# Mutating a nanobody against a Deinococcus Roadblock/LAMTOR2 protein

The target is a Roadblock/LAMTOR2 domain-containing protein from Deinococcus, and the sequence here may be just one domain of it. The site is a helix face mixing hydrophobic and acidic side chains, together with a neighboring loop.

Target: MQQIKGDRITSESQNYVSFDTGGLPLGIQKTLDAESVIISYDLRDYEGLYDQHREQILDLINSVALRHRQICFLIDRERLLICNKFYVSPETDALNLFTAQLQAIHDALLDYLTTVQEAPETAWLREARAAYLRQQPRPQA

Starting nanobody: QVQLVESGGALVQPGGSLRLSCAASGFIDGVLLARWYRQAPGKEREWVAGMKYYSGETSYEDSVKGRFTISRDDARNTVYLQMNSLKPEDTAVYYCNVLSEDKYWGQGTQVTVSS

The predicted pose of the binder on its target:
């Protein structure tokens, strides 16, 4: 699990590995009592925005999730988790299955990012993010 | 800031071929999608071709399907558009676009197809 697509490993535990894929943290988790795998992206897309825009955020996420019904979209205030769970047995073509699941979650991630960056109905989010970022202190060098 | 720079636009006769290149001025990590758009005089910018980086799956606008091919060279951080069997209707400024967490655009390269 350490060398997926040439990405850097940013953390690792017995059942969890995370990667930095250009600011898009990828997590892969093996469950404790089964040969199941969870592939996830954990995004802090709504930092400072959730309380003021709760209904719009939930509507946005639900609209994308309906197009990717095999992918779990979970929101915990500022964080959006996009994830997929699947099972691997000794008889599974693990490489083929893993590749297909990785593609599905990337399709969902791409749809989400395209929606928030380009769709006319999400312009409010781009404006809100810009306003929030203008209020933040600059990162130290 | 990373910038995209297109090149390869030229004047060419109908039936000719061109290959457009789109090079990034720096590293873009986490690329999900590369796209080509074009804009003819007096018209809105339209999508031409796309390629998903994570799968290699490509897609094309109907009028260019079978004639245009999008591809990439990861070692050179470059996206290409091979254009064959060019028609006068293909005359436009061609723009490349790359999507990751951020979205990147080039400044465009002019393609003119004329006898």
């Amino acid at each position: 699990m350490q060398q997926i697509k040439g990405d850097r490993i940013t953390s690792e535990s017995q059942n969890y590995v995370s990667f930095d894929t250009g600011g898009l943290p990828l997590g892969i988790q093996k469950t404790l009592d089964a040969e199941s795998v969870i592939i996830s992206y954990d995004l802090r897309d709504y930092e400072g925005l959730y309380d003021q825009h709760r209904e719009q955020i939930l509507d946005l996420i639900n609209s994308v999730a309906l197009r990717h019904r095999q992918i779990c979209f979970l929101i915990d205030r500022e964080r959006l988790l996009i994830c997929n769970k699947f099972y691997v047995s000794p008889e599974t073509d693990a490489l083929n299955l893993f590749t297909a699941q990785l593609q599905a979650i990337h399709d969902a991630l791409l749809d989400y990012l395209t929606t928030v960056q380009e769709a006319p109905e999400t312009a409010w989010l781009r404006e809100a993010r810009a306003a929030y970022l203008r209020q933040q202190p600059r990162p130290q060098a | 800031q990373v910038q995209l720079v297109e090149s390869g636009g030229a004047l060419v006769q109908p039936g000719g071929s061109l290959r457009l290149s789109c090079a990034a001025s720096g590293f873009i990590d986490g690329v999900l999608l590369a796209r080509w758009y074009r804009q003819a005089p007096g018209k809105e910018r339209e999508w031409v071709a796309g390629m998903k980086y994570y799968s290699g799956e490509t897609s094309y606008e109907d009028s260019v399907k079978g004639r245009f091919t999008i591809s990439r060279d990861d070692a050179r951080n470059t996206v290409y558009l091979q254009m064959n069997s060019l028609k006068p209707e293909d005359t436009a400024v061609y723009y490349c676009n790359v999507l990751s967490e951020d979205k990147y655009w080039g400044q465009g390269t002019q393609v003119t197809v004329s006898s």

Numbering is sequential along each chain, with no antibody scheme. Every structure, gain, loss and tie below is a computational estimate, not a measurement.

At the start, the nanobody's CDR1 puts L32 and L33 against target L110, and R35 forms a salt bridge with target E118. In CDR2, K52 and Y54 both engage target D107. CDR3 lies across target T114, Q117, E118 and L24. Each mutant is built from, and compared with, the parent sequence, meaning the best design so far.

Mutant 1. With D29F and L99I, predicted binding is about equivalent to the parent's. In CDR1, F29 rests on target G22 just as the aspartate does. In CDR3, the branched I99 packs against target L110 and T114, whereas leucine meets T114 and Q117. This looks like an even trade, and neither mutation is kept.

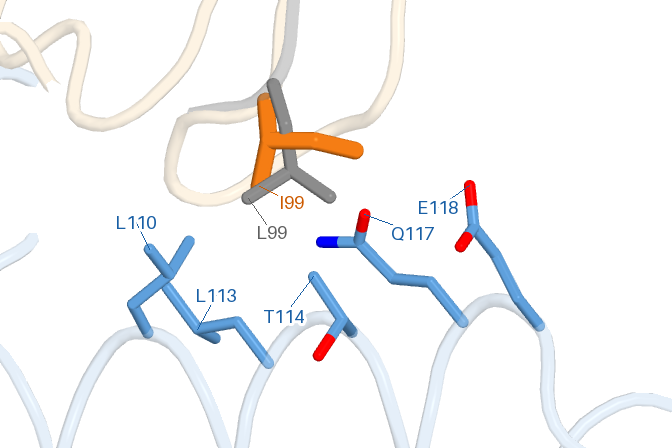
L99I beside target L110, T114 and Q117, with the old side chain in gray, the new one in orange and target residues in blue. Dashes in these pictures mark polar contacts in a single prediction; some don't hold up in repeat predictions, and the text doesn't count them.

Mutant 2. D29M with L99S is expected to weaken binding sharply. The model cannot place this mutant reliably, so there are no new contacts to read. Serine is small and polar, and plausibly cannot replace leucine's packing on target T114 and Q117, though the methionine near target G22 may contribute.

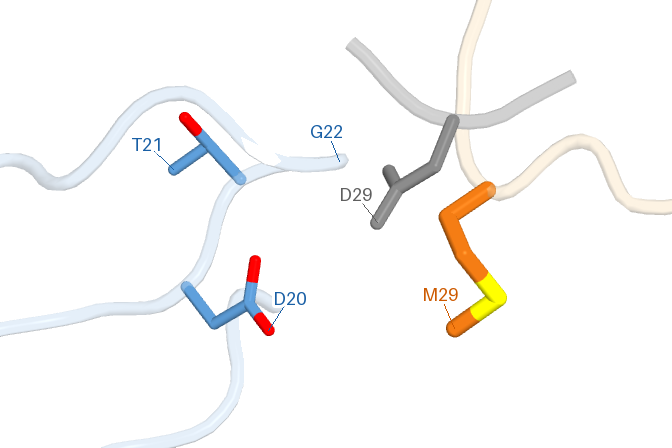
D29M overlaid on the parent's pose, near target D20, T21 and G22.

Mutant 3. Against the parent sequence, D29F, E101R and K103L together win on predicted affinity. In CDR3, R101 keeps the glutamate's packing on target L24 and backbone hydrogen bond to target Q117, and adds a salt bridge to target D45. That pairing may help, although target R129 brings a like charge close by. L103 still packs on target E118 but gives up lysine's salt bridge, and S100 loses its backbone bond to Q117. F29 only grazes target T21 and G22. All three mutations enter the parent sequence.

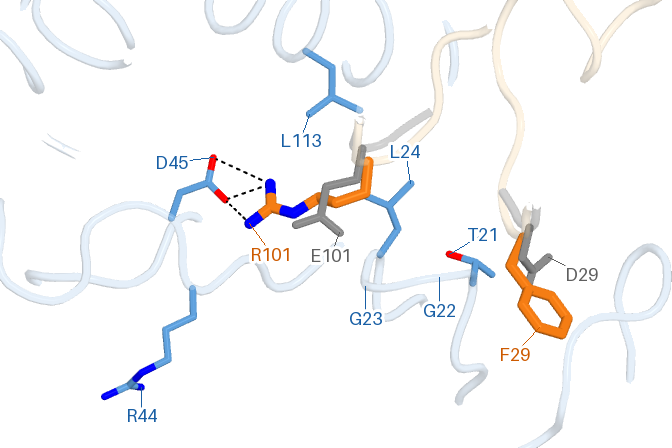
E101R and D29F with target T21, G22, L24 and D45.

Mutant 4. With L32R and Y54I, affinity will probably fall steeply. No dependable binding mode emerges. In the parent, L32 sits on target L109 and L110, an unwelcoming spot for a charge. Y54 lies across target Q103, H106, D107 and L110 and hydrogen-bonds to D107, which an isoleucine side chain cannot do. Either mutation could be responsible.

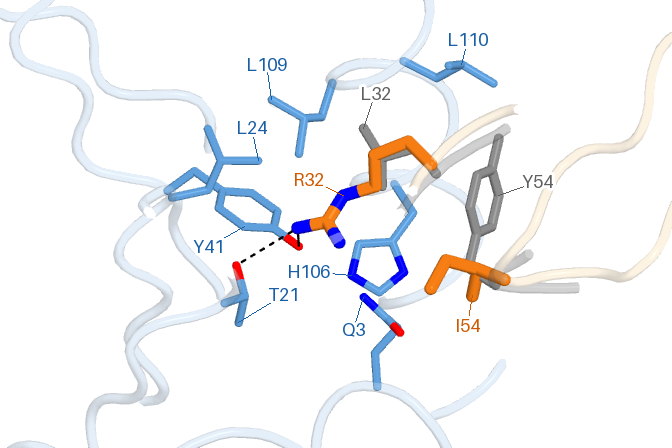
L32R and Y54I with target H106, L109 and L110.

Mutant 5. The mutant carrying F27S and L99I is predicted to bind better than its parent. Position 27, in CDR1, has no lasting target contact as either residue. I99 moves the packing from target L113 and T114 to L110. Meanwhile, nanobody S100 regains its backbone bond to target Q117, and R101 adds a hydrogen bond to the backbone of target G23. CDR3 may be seated better, but L99I is also part of the tie in mutant 1, so it cannot claim the gain alone. Both mutations are carried forward.

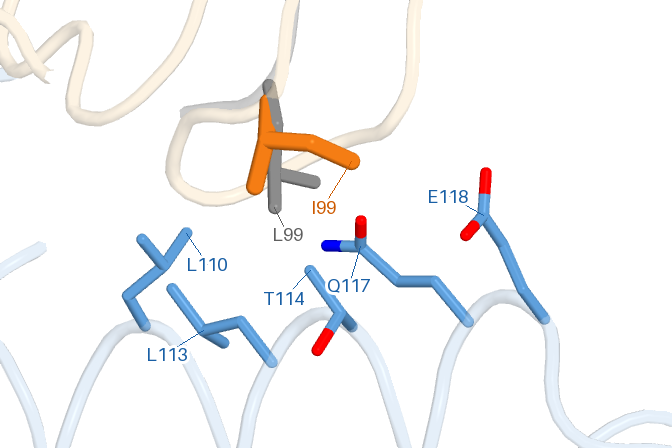
L99I with target L110, L113 and T114.

Mutant 6. F29I with I99Y is expected to reduce binding greatly. The complex has no trustworthy pose. In the parent, F29 packs on target G6 and T21, and I99 on target L110. Tyrosine may be too bulky to sit against the helix there, although the loss of the ring at 29 could also matter.

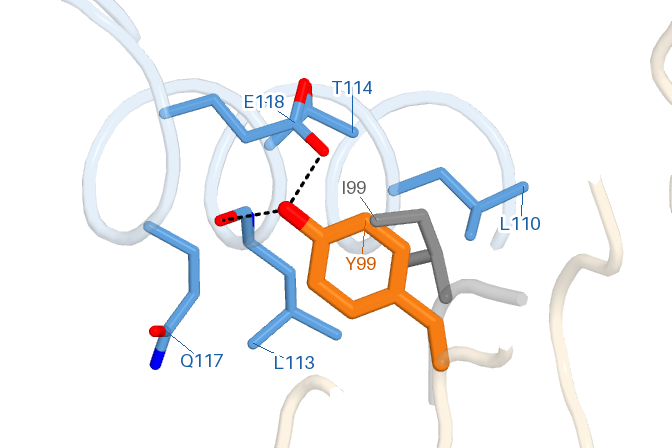
I99Y with target L110, L113 and T114.

Mutant 7. Against the parent sequence, S55R with I99P loses heavily on predicted affinity. The model finds no convincing placement. S55, in CDR2, only brushes target Q103, and arginine adds considerable bulk there. Proline replaces the isoleucine that packs on target L110 and restricts the backbone, which might distort CDR3.

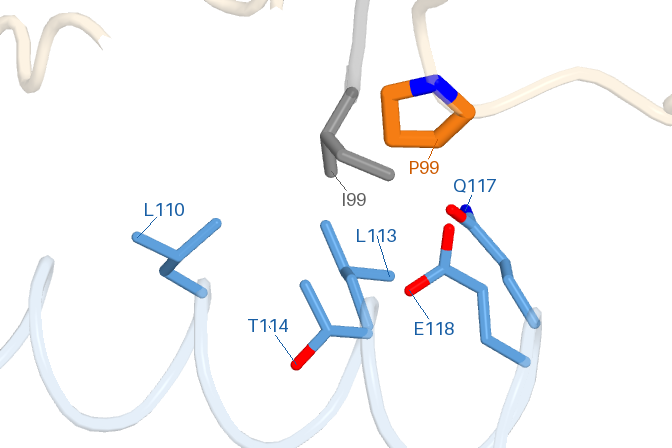
I99P overlaid on the parent's pose, beside target L110, L113 and T114.

Mutant 8. Given R35K, Y54Q and D102V, affinity will probably drop a long way. The binding mode is unresolved. Lysine keeps the charge that pairs with target E118 but has less reach than arginine. Glutamine can hydrogen-bond, but lacks the broad ring that Y54 lays on target H106, D107 and L110. D102, in CDR3, has only marginal contact with target Q117, making the other two mutations the likelier suspects.

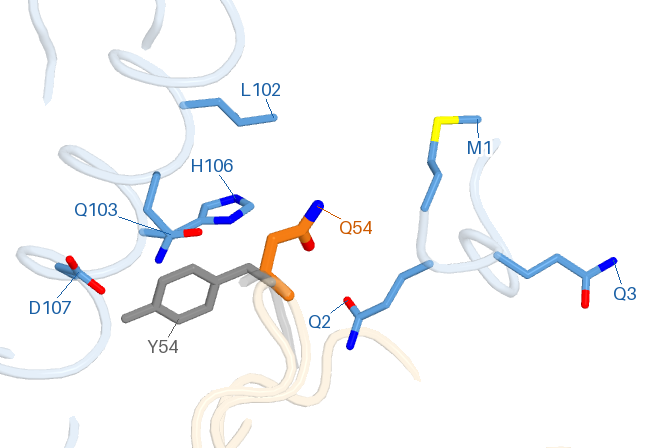
Y54Q with target Q103, H106 and D107.

Mutant 9. With Y53D and L103S, binding is predicted to be much the same as the parent's. Neither residue at CDR2 position 53 holds a contact with the target. S103 only skims target Q117, where leucine packs against it, and nanobody R101 loses its bond to target G23. Those interactions seem dispensable here. The parent sequence stays unchanged.

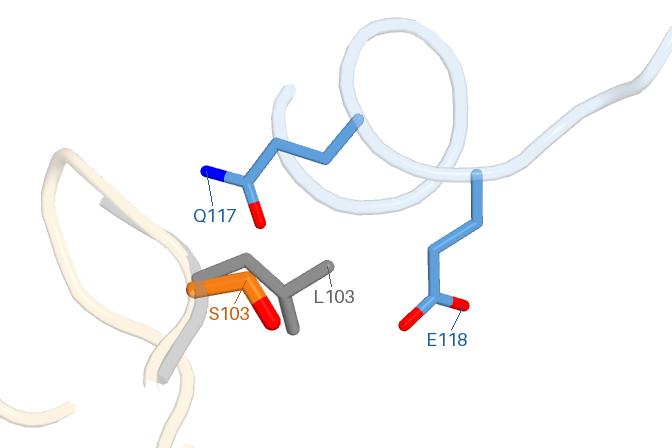
L103S with target Q117 and E118.

Mutant 10. Y53M with S100A is expected to improve binding. Position 53 still makes no steady contact, and A100 keeps serine's hydrogen bond to target Q117, which uses the backbone and needs no hydroxyl. The gains appear elsewhere: nanobody L32 now reaches target L113, and nanobody L103 adds a backbone bond to Q117. The loops may settle more snugly, but the mutated residues' own contacts do not explain why. Both mutations join the parent sequence.

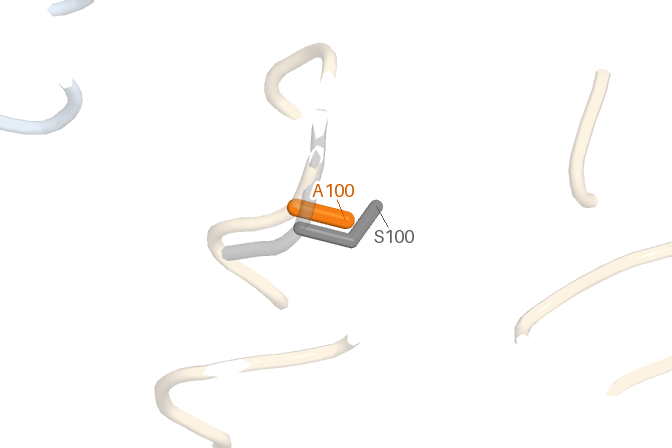
S100A, with no target residue near enough to be drawn.

Mutant 11. Against the parent sequence, L33F, Y54F and I99P together lose badly on predicted affinity. No reliable complex is modelled. F33 brings extra bulk where leucine meets target L110, F54 lacks the hydroxyl for bonding to target D107, and proline displaces the isoleucine on target L110 and L113. All three disturb residues touching L110, so the hydroxyl's own value remains unknown.

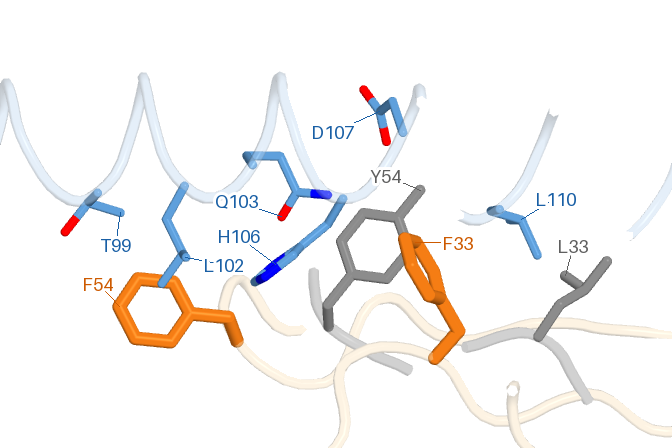
Y54F and L33F with target H106, D107 and L110.

Mutant 12. If F29D, M53Y and R101E restore three starting residues, affinity will probably decrease. E101 retains the packing on target L24 and the backbone bond to target Q117, but loses the contacts with target G23 and D45. A negative charge near D45 is plausibly unfavorable. D29 gives up phenylalanine's packing on target R8 and just grazes T21 and G22. Y53 makes no steady contact, while nanobody L32 loses target L113. The parent sequence stands.

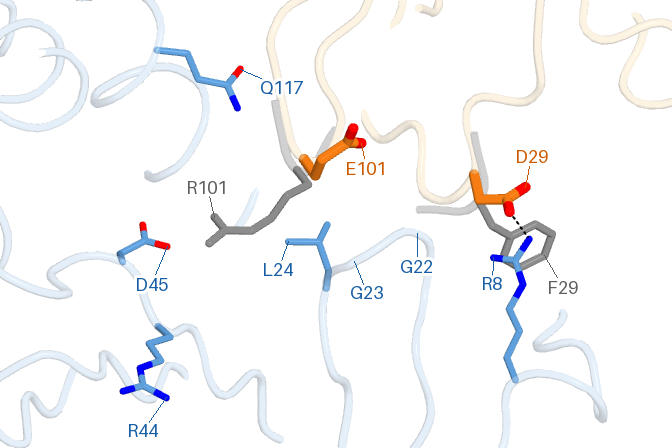
R101E and F29D with target R8, G23, L24 and D45.

Mutant 13. The mutant with L33V, I99L and L103H is predicted to bind far worse than its parent. V33 still meets target L110, but L99 touches only L113. H103 loses leucine's packing and backbone bond at target Q117, keeping only faint contact with Q117 and E118. Nanobody L32 also loses target L113, A100 its bond to Q117, and R101 its packing on target G23. These conservative-looking changes and the histidine appear to loosen the interface collectively.

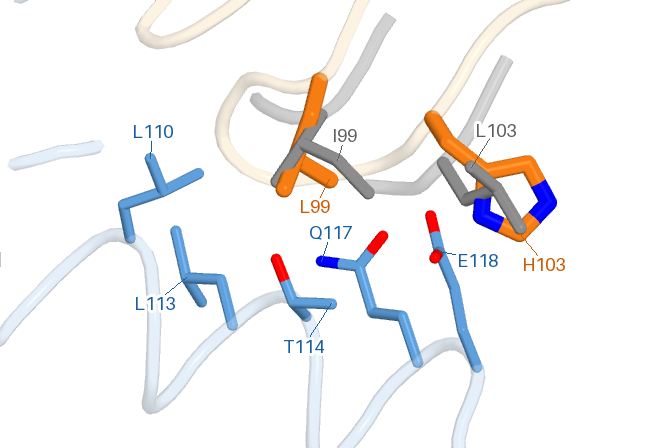
I99L and L103H with target L110, L113, Q117 and E118.

Mutant 14. S55A with R101K is expected to leave binding roughly as it is. Alanine, like serine, makes only glancing contact with target Q103. K101 keeps the packing on target G23 and L24 and the backbone bond to Q117, but lacks the D45 salt bridge and the G23 hydrogen bond. This suggests that a long, positive side chain suffices without those particular bonds. Neither mutation is kept.

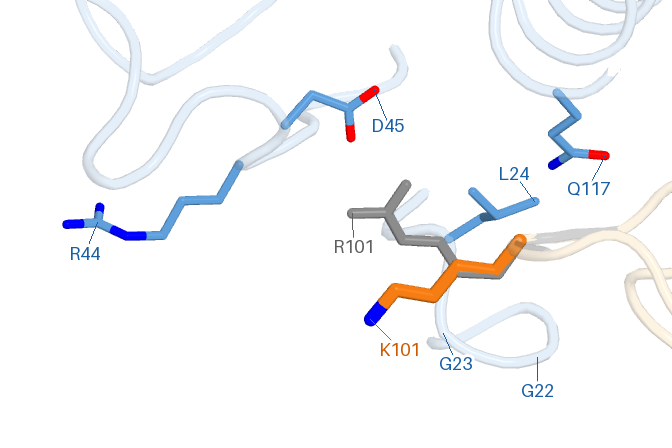
R101K with target G23, L24, D45 and Q117.

Mutant 15. Against the parent sequence, L33V, R35N and Y54D together lose by a wide margin on predicted affinity. The model settles on no credible pose. N35 cannot form a salt bridge with target E118, D54 would put a negative charge beside target D107, and V33 offers less side chain to target L110. Any of these could contribute.

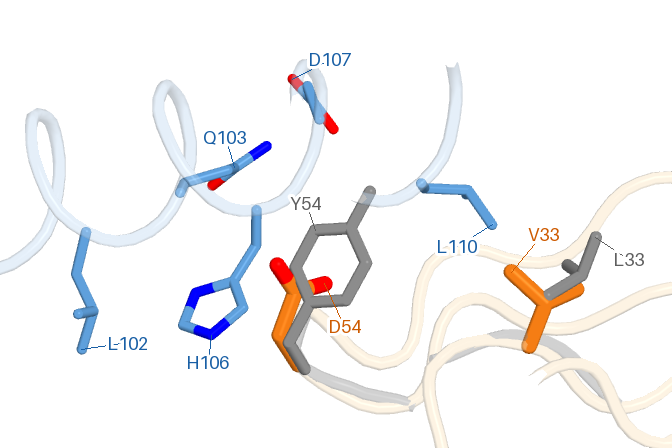
Y54D and L33V overlaid on the parent's pose, near target H106, D107 and L110.

Mutant 16. With L32F and A100W, affinity will probably decline severely. F32 spreads onto target T21, G22, L24 and H106, keeping L109 and L113 but losing L110. W100 packs on G22 and gives up the backbone bond to target Q117. Nanobody L103 loses its Q117 bond too, and R101 loses target D45. New contacts form, including a backbone bond between R101 and G22, but the larger rings seem to push the loops out of their favored arrangement.

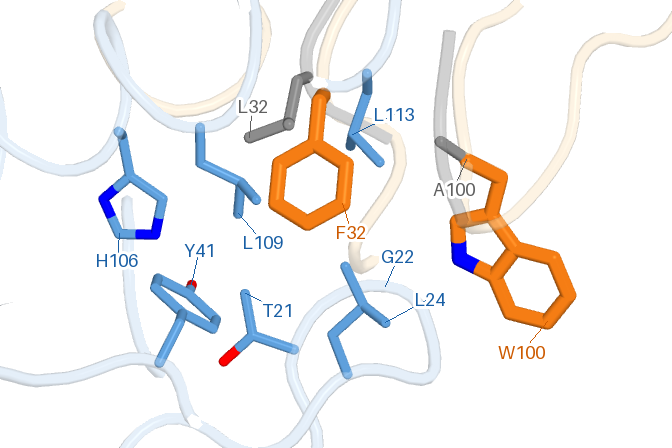
L32F and A100W with target G22, L24, L109 and L113.

The best design is mutant 10, which carries F27S, D29F, Y53M, L99I, S100A, E101R and K103L. It is predicted to bind far better than the start, with a confidently modelled interface.

Final nanobody: QVQLVESGGALVQPGGSLRLSCAASGSIFGVLLARWYRQAPGKEREWVAGMKMYSGETSYEDSVKGRFTISRDDARNTVYLQMNSLKPEDTAVYYCNVIARDLYWGQGTQVTVSS

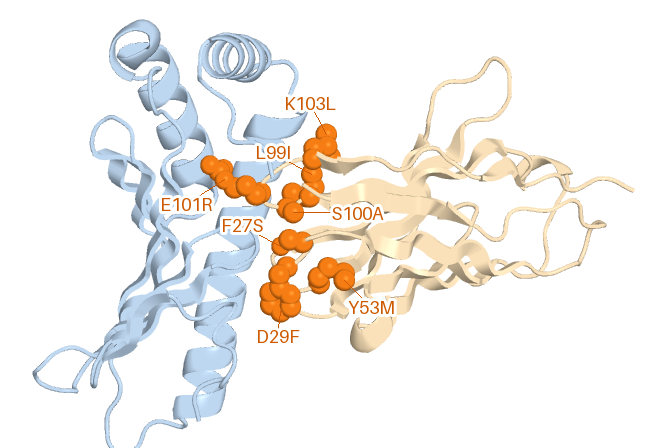
The final complex, with the target in pale blue, the nanobody in pale orange and side chains that differ from the start as orange spheres.

What does this target want? Every mutant combines mutations, so the lessons for single positions are inferences. The predictions favor medium aliphatic side chains over target L109, L110 and L113, supplied by nanobody L32, L33 and I99. They also favor positive partners for the target's acids: R35 for E118, the never-mutated K52 for D107, and arginine or lysine at 101, near D45. Y54 covers target H106 and L110 while bonding to D107, and every mutant replacing it fares far worse.

CDR3 holds target Q117 through backbone bonds from 100, 101 and 103, with a small residue preferred at 100. Positions 27 and 53 have no steady contact, while F29 finds shifting partners at the edge of the site.

The predictions argue against extra bulk at 32, 33 and 100, charge at 32, and serine, tyrosine or proline at 99. They also discourage shortening L33, replacing R35, and placing an acid at 54 or 101, next to the target's own.